# Swaps in a minibinder against an Acinetobacter glyoxalase

A leucine at the very end of the target chain marks this binding site, where it joins an isoleucine and a tyrosine from a nearby helix in a nonpolar surface bordered by loops. The target is a glyoxalase from Acinetobacter, and the binder is a helical miniprotein of 73 residues. All structures and binding effects described here are predicted by computation, and none has been measured in a laboratory.

Target sequence: MSKDLGPICQNGYIVKDIEKAMNEWIALGVGPWFYVENAILDNFKYKGQPHNIEMKVALANSGDVQIELIQQTNDAPSMYQDFLKSGREGFQHVAYWTEDYDAAYQYLQDKGYDVVHEGQIGGPQGRMAYFDSEYAIGIALEISELAGSKKQIFDYIKKASVGWNGSKPIRKL

Starting binder: GEEEKLLKRAKEVLEEYKNSKNPSQAAIPVWGFFVELPDDLFDRVFEKALKAAEDEKVKELARRTLEVHRAAQ

In silico complex, binder last:
């Protein structure tokens, strides 16, 4: 059982216009961006109920921290929709990447946080969950299983940011 | 040799993608495979796999993957 979650690896942002958001980050020197125009999560649940969530996702590294931009494109219930309905846009979650997902999940439940989102990215070893931590620490916490293809892609994105000269700032996947 | 083994694996991941019900998730193992290829093998393995592909969904994924690779050059 892990006693800590390690470092924060990702800062997640909910946006209404992902292409505008990418360009604003590019103007600050953050890139290159890896942009998925239509992502559909497998086995997605919101508050324990299955829903079919669709989104645009863009990823870029600022040093060791990955910046994630999410624009939901359908009306499925989600924390992202809740955030927008509260009149907010922007910084919504931080993520910890873990090789022991079950331990990290149990750790946050033992701290008294309820899971709000669950789903899978890139197969059964790409699990993720968001927890209702905002009332306590001001931001939602995500844990994400980092293995296999997902790790390879995230490592590639980070490597692409090292010494980036501004060329080809948006790379559509 | 090594190139032929990689070509066989490339075709396998593209076939799994072709048969998938969720292309946005099935593309991830394809990208994971290709981002790990040495640059000097990428074009040889990838373009042979693309030329063998007949499925339009696979061709589109392959084109986008090649564009990402070329952008990094």
């Amino acid at each position: 059982m892990s006693k800590d979650l390690g470092p924060i690896c990702q800062n997640g942002y909910i946006v209404k216009d992902i292409e505008k958001a990418m360009n604003e980050w590019i103007a600050l020197g953050v890139g290159p961006w890896f942009y998925v125009e239509n992502a559909i999560l497998d086995n997605f649940k919101y508050k324990g109920q299955p829903h079919n969530i669709e989104m645009k996702v863009a990823l870029a590294n600022s040093g060791d921290v990955q910046i994630e931009l999410i624009q939901q494109t359908n009306d499925a219930p989600s924390m992202y929709q809740d955030f927008l309905k509260s009149g907010r846009e922007g910084f919504q979650h931080v993520a910890y990447w873990t090789e022991d997902y079950d331990a990290a999940y149990q750790y946050l439940q033992d701290k008294g946080y309820d899971v709000v989102h669950e789903g899978q990215i890139g197969g059964p070893q790409g699990r993720m969950a968001y927890f209702d931590s905002e009332y306590a620490i001001g931001i939602a916490l995500e844990i994400s299983e980092l293995a296999g293809s997902k790790k390879q892609i995230f490592d590639y994105i980070k490597k692409a940011s090292v010494g980036w000269n501004g060329s080809k700032p948006i790379r559509k996947l | 040799g090594e190139e032929e083994k990689l070509l066989k694996r490339a075709k396998e991941v593209l076939e799994e993608y072709k048969n998938s019900k969720n292309p946005s998730q099935a593309a991830i193992p394809v990208w994971g495979f290709f981002v790990e290829l040495p640059d000097d093998l990428f074009d040889r393995v990838f373009e042979k796999a693309l030329k063998a592909a007949e499925d339009e969904k696979v061709k589109e994924l392959a084109r986008r993957t090649l564009e990402v690779h070329r952008a990094a050059q």

At the start, binder I28 and W31, on helix 2, lie against target I153, while binder N22, S24 and Q25 hydrogen-bond to the target loop around I40. Helix 4 reaches the target's C-terminal stretch. Each candidate is built from and compared with the reference, meaning the best design so far. Swaps always name binder residues.

## 1. I28T and G32Y

Both positions are on helix 2. Binder I28 rests against target I121, G122, S149 and I153, while G32 only grazes target S149, Q152 and I153.

The pair is predicted to be strongly deleterious, and the starting design remains the reference. No reliable bound arrangement emerges, so new contacts cannot be read. Threonine removes nonpolar surface and tyrosine adds a ring where space may be tight, and either could be responsible.

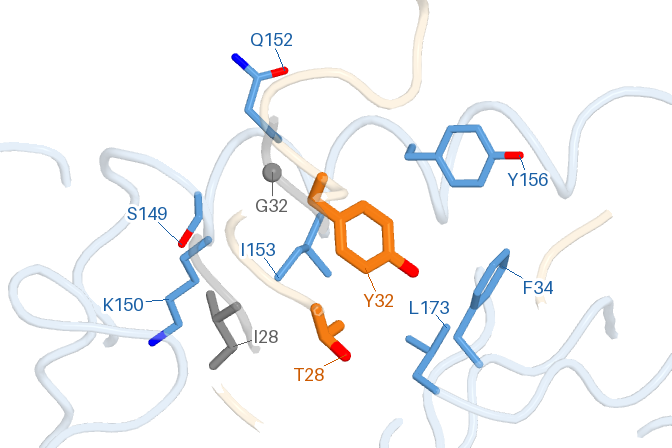
I28T and G32Y, with old side chains in gray, new ones in orange, and target residues including S149, Q152, I153 and Y156 in blue. These views use one predicted model apiece and draw its polar contacts as dashes; only those that persist from model to model count as bonds in the text.

## 2. P38D

Binder P38 sits in the loop after helix 2 and has no consistent contact with the target.

The modelled interaction gets much weaker, and the swap is dropped. The binder can no longer be placed with confidence. Contacts do not explain this, though proline may help hold the loop in shape.

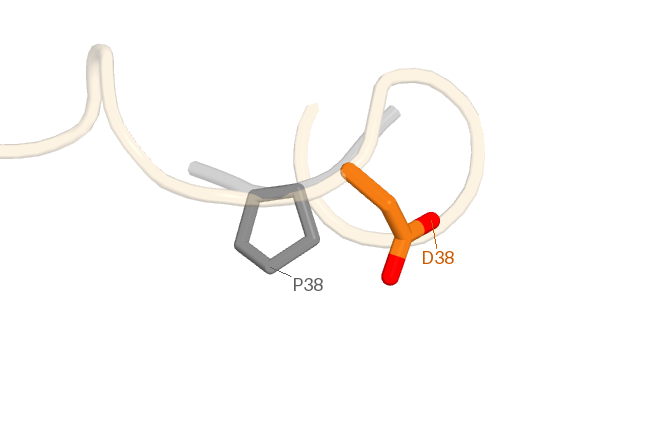
P38D overlaid on the reference pose, with no target residue near enough to draw.

## 3. V35A

Binder V35, just past the end of helix 2, leans on target Q152 and Y156.

This swap is predicted to be beneficial, and the candidate becomes the reference. A35 still touches target Y156 but lets go of Q152, and binder W31 gains contact with target V36. The smaller side chain may allow helix 2 to settle differently on the nonpolar surface.

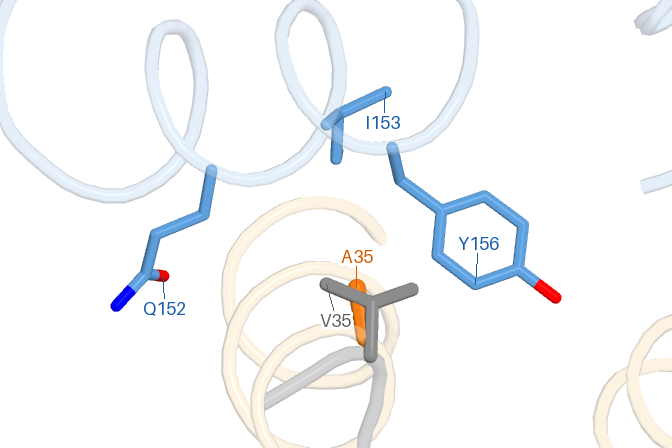
V35A beside target Q152, I153 and Y156.

## 4. E36P

In the same loop, binder E36 lies against target Q152.

The modelled interaction gets stronger, so E36P is carried forward along with V35A. Proline keeps the contact with target Q152, and the binder shifts on the site. Binder I28 now reaches target V36 and L173, and binder Q25 meets target A39. In exchange, binder N22 gives up its hydrogen bonds to target I40 and D42, and binder S24 leaves target A39. Proline restricts the backbone, which plausibly favors this new seating of helix 2.

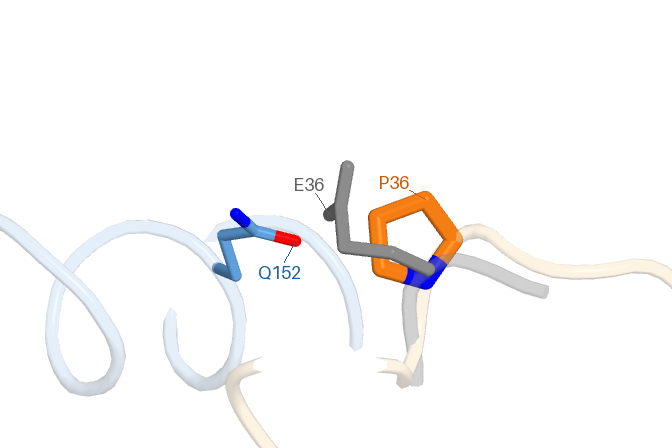
E36P next to target Q152.

## 5. D43F

Binder D43 belongs to helix 3 and makes no lasting contact with the target.

A large deleterious effect is predicted, and the reference stands. F43 also stays clear of the target, yet the binder moves. Binder N22 and S24 recover hydrogen bonds to the target's I40 loop, while binder I28 loses target V36 and L173 and binder Q25 loses target A39. The recovered bonds apparently do not make up for the lost packing. How the swap causes the movement is unclear.

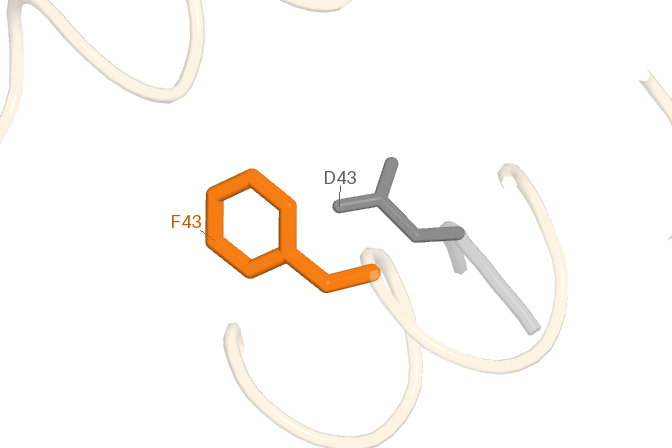
D43F, with no target residue within drawing range.

## 6. Q25R and W31Y

On helix 2, binder Q25 touches target A39 and I40 and hydrogen-bonds to the I40 backbone. Binder W31 lies against target I153 and Y156.

Together, the swaps make the modelled interaction much weaker, and neither is kept. R25 trades the glutamine's contacts for a salt bridge with target D42, and Y31 retains target I153 but not Y156. An exposed charge pair may be poor compensation for a backbone hydrogen bond and the reach of a larger ring, but the two effects cannot be separated.

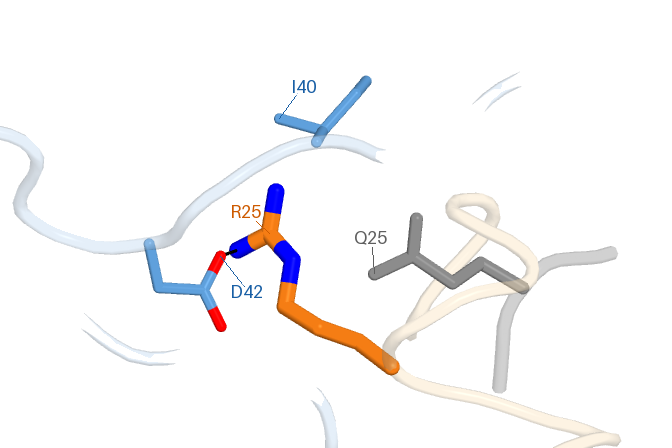
Q25R with target I40 and D42, the reference binder overlaid on the candidate's pose.

## 7. I28E and F33Y

Binder I28 sits against target V36 and L173. Farther along helix 2, F33 covers target G148 and S149 and shares a backbone hydrogen bond with S149.

This candidate is predicted to be strongly deleterious and is set aside. E28 only skims target V36, I153 and L173, while Y33 preserves the ring contacts without the hydrogen bond. Placing a carboxylate among nonpolar side chains is a likely cost, since the charge must shed water, although F33Y may also contribute.

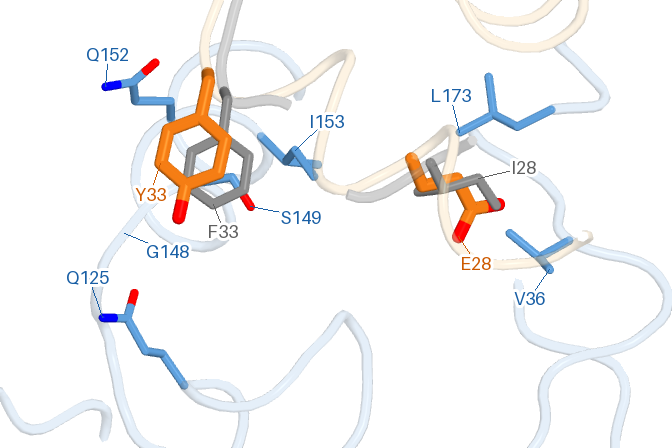
I28E and F33Y among target residues including V36, G148, S149, I153 and L173.

## 8. R64M

In the reference, binder R64 on helix 4 makes only glancing contact with target L173.

The swap is predicted to be neutral and is not adopted. M64 finds no regular partner on the target. Elsewhere, binder Q25 slips off target A39, and the backbone hydrogen bond between binder F33 and target S149 disappears. The arginine seems to add little in this pose.

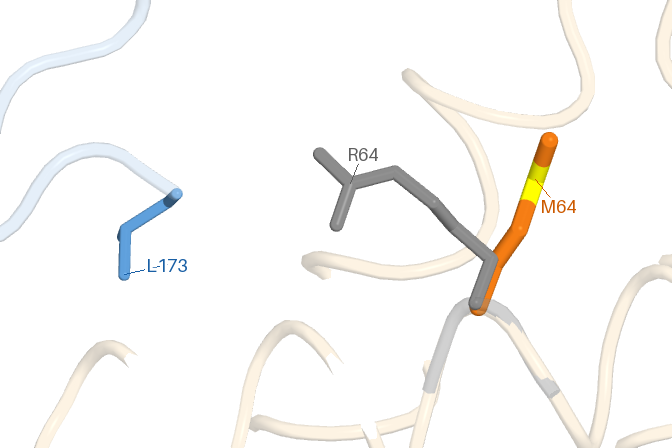
R64M near target L173.

## 9. Q25W

Binder Q25 lies along target A39 and I40, with a hydrogen bond to the backbone of the latter.

The modelled interaction stays about as strong, and the reference keeps its glutamine. W25 lacks the hydrogen bond but spreads over target V36, A39 and I121, and binder A35 settles against target Y156. The added nonpolar contact may roughly balance what is lost.

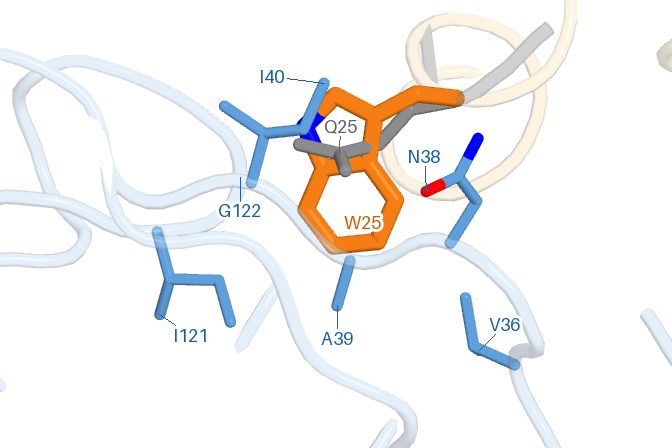
Q25W with target residues including V36, A39, I40 and I121.

## 10. W31E

The indole ring of binder W31 spans I153 and Y156 on the target helix.

With glutamate there, the modelled interaction gets much weaker, so tryptophan stays. The candidate has no dependable bound pose. As a lone swap, it shows that position 31 matters in the predictions, probably because a small charged group cannot replace a broad ring on a nonpolar surface.

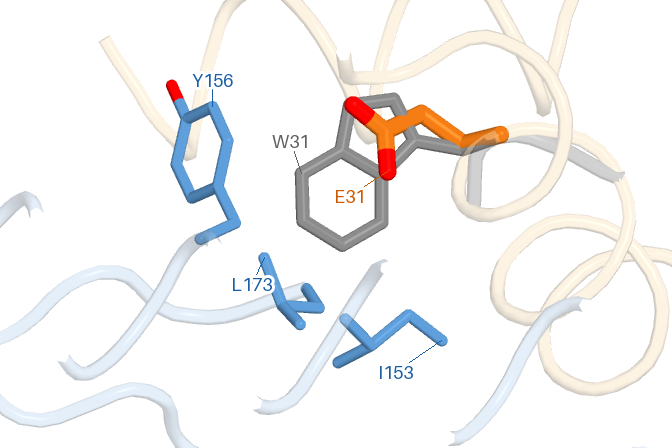
W31E overlaid on the reference pose, with target I153, Y156 and L173.

## 11. R64K and R70W

Both swaps fall on helix 4. Binder R64 brushes target L173, and binder R70 is linked to target K168 by a backbone hydrogen bond.

The prediction is strongly deleterious, and the pair is discarded. No well-defined complex is available to inspect. Since methionine is tolerated at position 64, suspicion falls more on the bulky W70, but neither swap is tested alone.

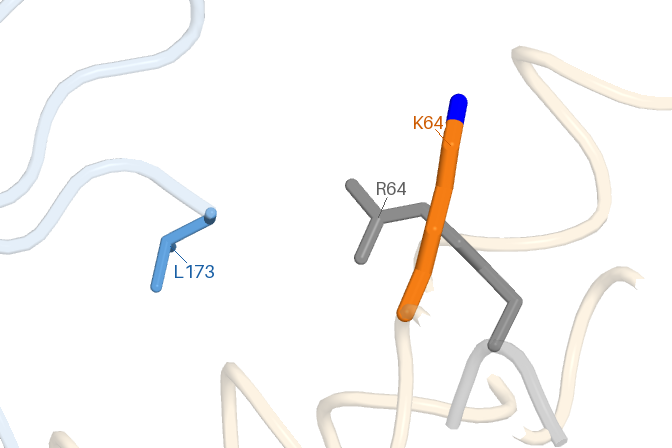
R64K overlaid on the reference pose, beside target L173.

## 12. Q25K

Lysine replaces the helix 2 glutamine that contacts target A39 and I40 and bonds to the I40 backbone.

The modelled interaction gets weaker, and the reference is unchanged. K25 rests on target N38 and I40 without the hydrogen bond, while binder A35 gains contact with target Y156. Tryptophan also forgoes that bond but offers a wide nonpolar face in return, which the slender, charged lysine probably cannot match.

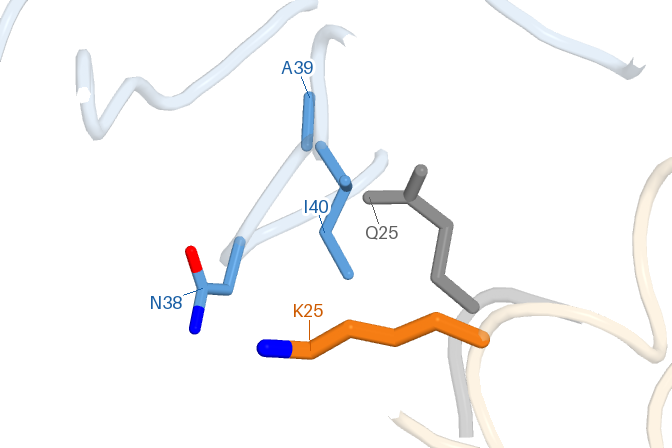
Q25K alongside target N38, A39 and I40.

## 13. Q25N and I28E

Binder Q25 engages target A39 and I40, including the I40 backbone. One helical turn away, I28 touches target V36 and L173.

This combination is predicted to be highly deleterious and goes no further. N25 hydrogen-bonds to the backbone of target N38 and I40 but lacks the glutamine's packing. E28 keeps only target V36, and binder F33 loses its backbone bond to target S149. Both candidates containing I28E fare badly, which points toward the charge at position 28 without isolating it.

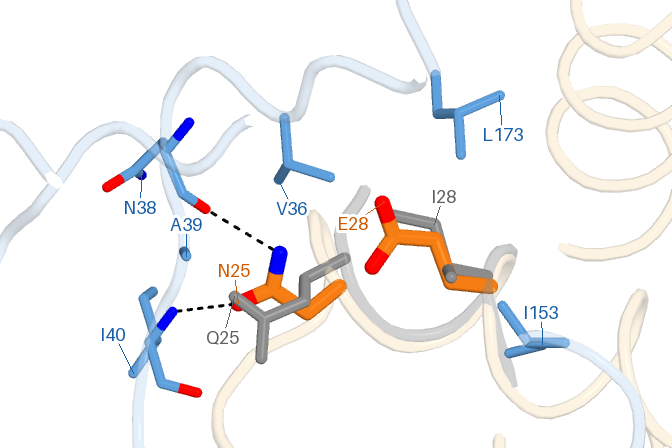
Q25N and I28E with target residues including V36, N38, I40 and L173.

## 14. Q25Y and A72D

Binder Q25 holds the target loop at A39 and I40. At the end of helix 4, A72 nestles against target Y156 and has backbone hydrogen bonds with target Y156 and R171.

The modelled interaction becomes far weaker, and both swaps are left behind. The binder's placement is too uncertain to assign contacts. Because position 25 accepts tryptophan, an aspartate pressed against target Y156 looks the likelier problem, though this remains an inference.

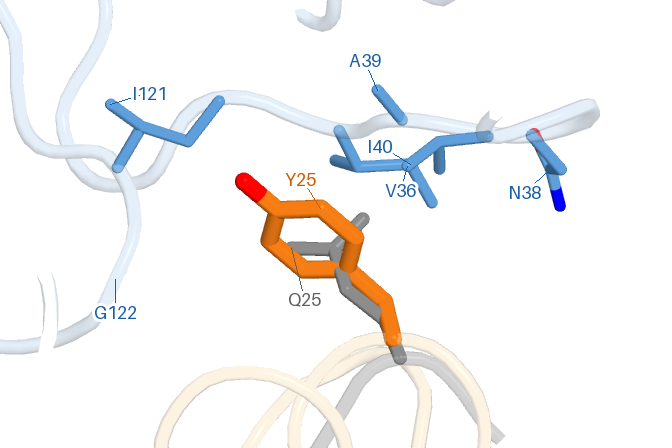
Q25Y near target residues including V36, A39, I40 and I121.

## 15. P29T and A35V

Binder P29, within helix 2, touches target G122 and has a backbone hydrogen bond with target S149. Binder A35, which here returns to its original valine, is only marginally in contact with target Y156.

The pair is predicted to be beneficial and becomes the reference, with E36P retained. T29 keeps the proline's contacts, and V35 fits against target Q152 and Y156. New hydrogen bonds involving backbone join binder N22 to target N38 and binder G32 to target Q152. Binder Q25 exchanges target A39 for I121, and binder F33 loses its bond to target S149.

Removing a proline may relax helix 2, and valine may suit the shifted pose better than it does the starting one. Alanine is preferred in candidate 3, so either the context has changed or P29T outweighs a cost of valine.

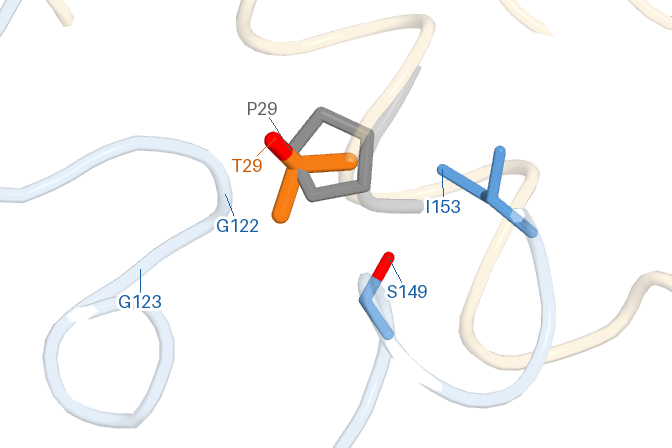
P29T with target G122, G123, S149 and I153.

## 16. Q73A

Q73, the binder's C-terminal residue, shares a backbone hydrogen bond with target K168.

Alanine is predicted to be strongly deleterious, so glutamine is retained. A73 has no persistent contact, and the whole binder shifts. Binder N22 leaves target N38 to hydrogen-bond with target I40 and D42, binder S24 also bonds to the I40 backbone, and binder Q25 loses target I121. The pattern recalls candidate 5. The terminal glutamine may help set the pose, although the contacts do not show what its side chain does.

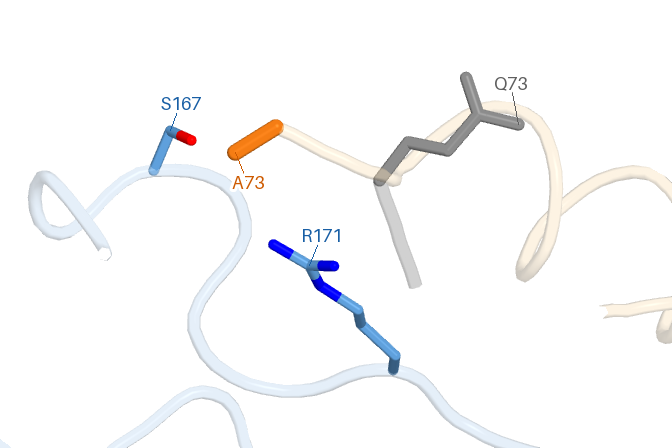
Q73A with target S167 and R171, the reference binder overlaid on the candidate's pose.

## 17. G32T

Binder G32, on helix 2, forms a backbone hydrogen bond with target Q152.

The modelled interaction gets much weaker, and glycine stays. T32 touches target I153 in place of that bond, while binder T29 loses its bond to target S149 and binder F33 comes away from target G148. A branched side chain probably props the two helices apart, an idea also consistent with the candidate containing G32Y.

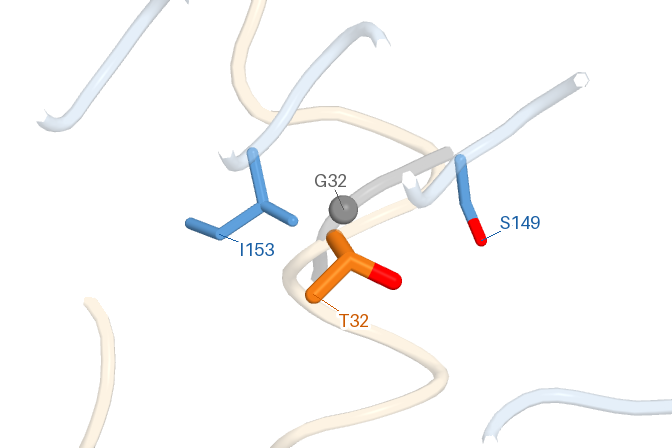
G32T facing target S149 and I153.

## The resulting design

Candidate 15 is the best design overall, with a predicted interaction much stronger than that of the start and a confidently modelled interface. It carries P29T and E36P, since position 35 is back to valine.

Final binder: GEEEKLLKRAKEVLEEYKNSKNPSQAAITVWGFFVPLPDDLFDRVFEKALKAAEDEKVKELARRTLEVHRAAQ

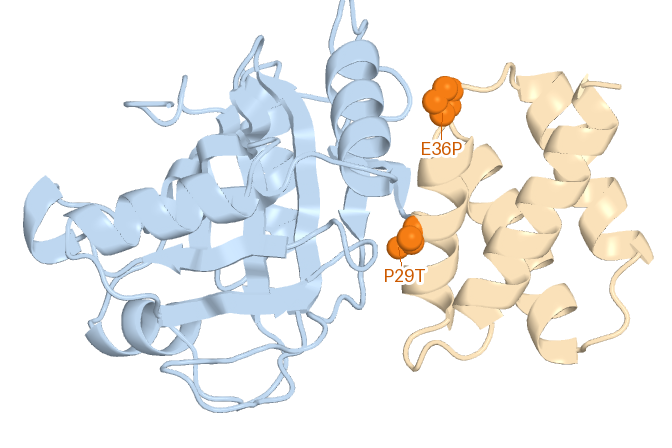
The whole final complex, with the target in pale blue, the binder in pale orange, and the side chains changed by P29T and E36P as orange spheres.

## What this target wants from a binder

The predictions favor a helix that lies close to the target and presents nonpolar side chains. Binder W31 supplies a large ring for target I153 and Y156, binder I28 an aliphatic group for target V36 and L173, and binder F33 a ring over target G148 and S149. Glycine at binder position 32 appears to permit the close approach. Proline is favored at position 36, and T29 with V35 is favored as a pair.

At the target's I40 loop, binder position 25 does about equally well with a hydrogen-bonding glutamine or a broad tryptophan, and less well with lysine. At the binder's C-terminus, the models favor keeping Q73 near target K168 and, less certainly, the small A72 against target Y156. Binder position 64 accepts methionine.

The predictions argue against an acidic residue at binder position 31, probably also at 28 and 72, and against added bulk at 32. Extra polar contacts with target D42 appear only in much poorer candidates once the pose has shifted, so they seem a weak substitute for packing. Binder P38 and D43 are also worth preserving: neither holds the target directly, yet the swap tried at each is predicted to be strongly deleterious.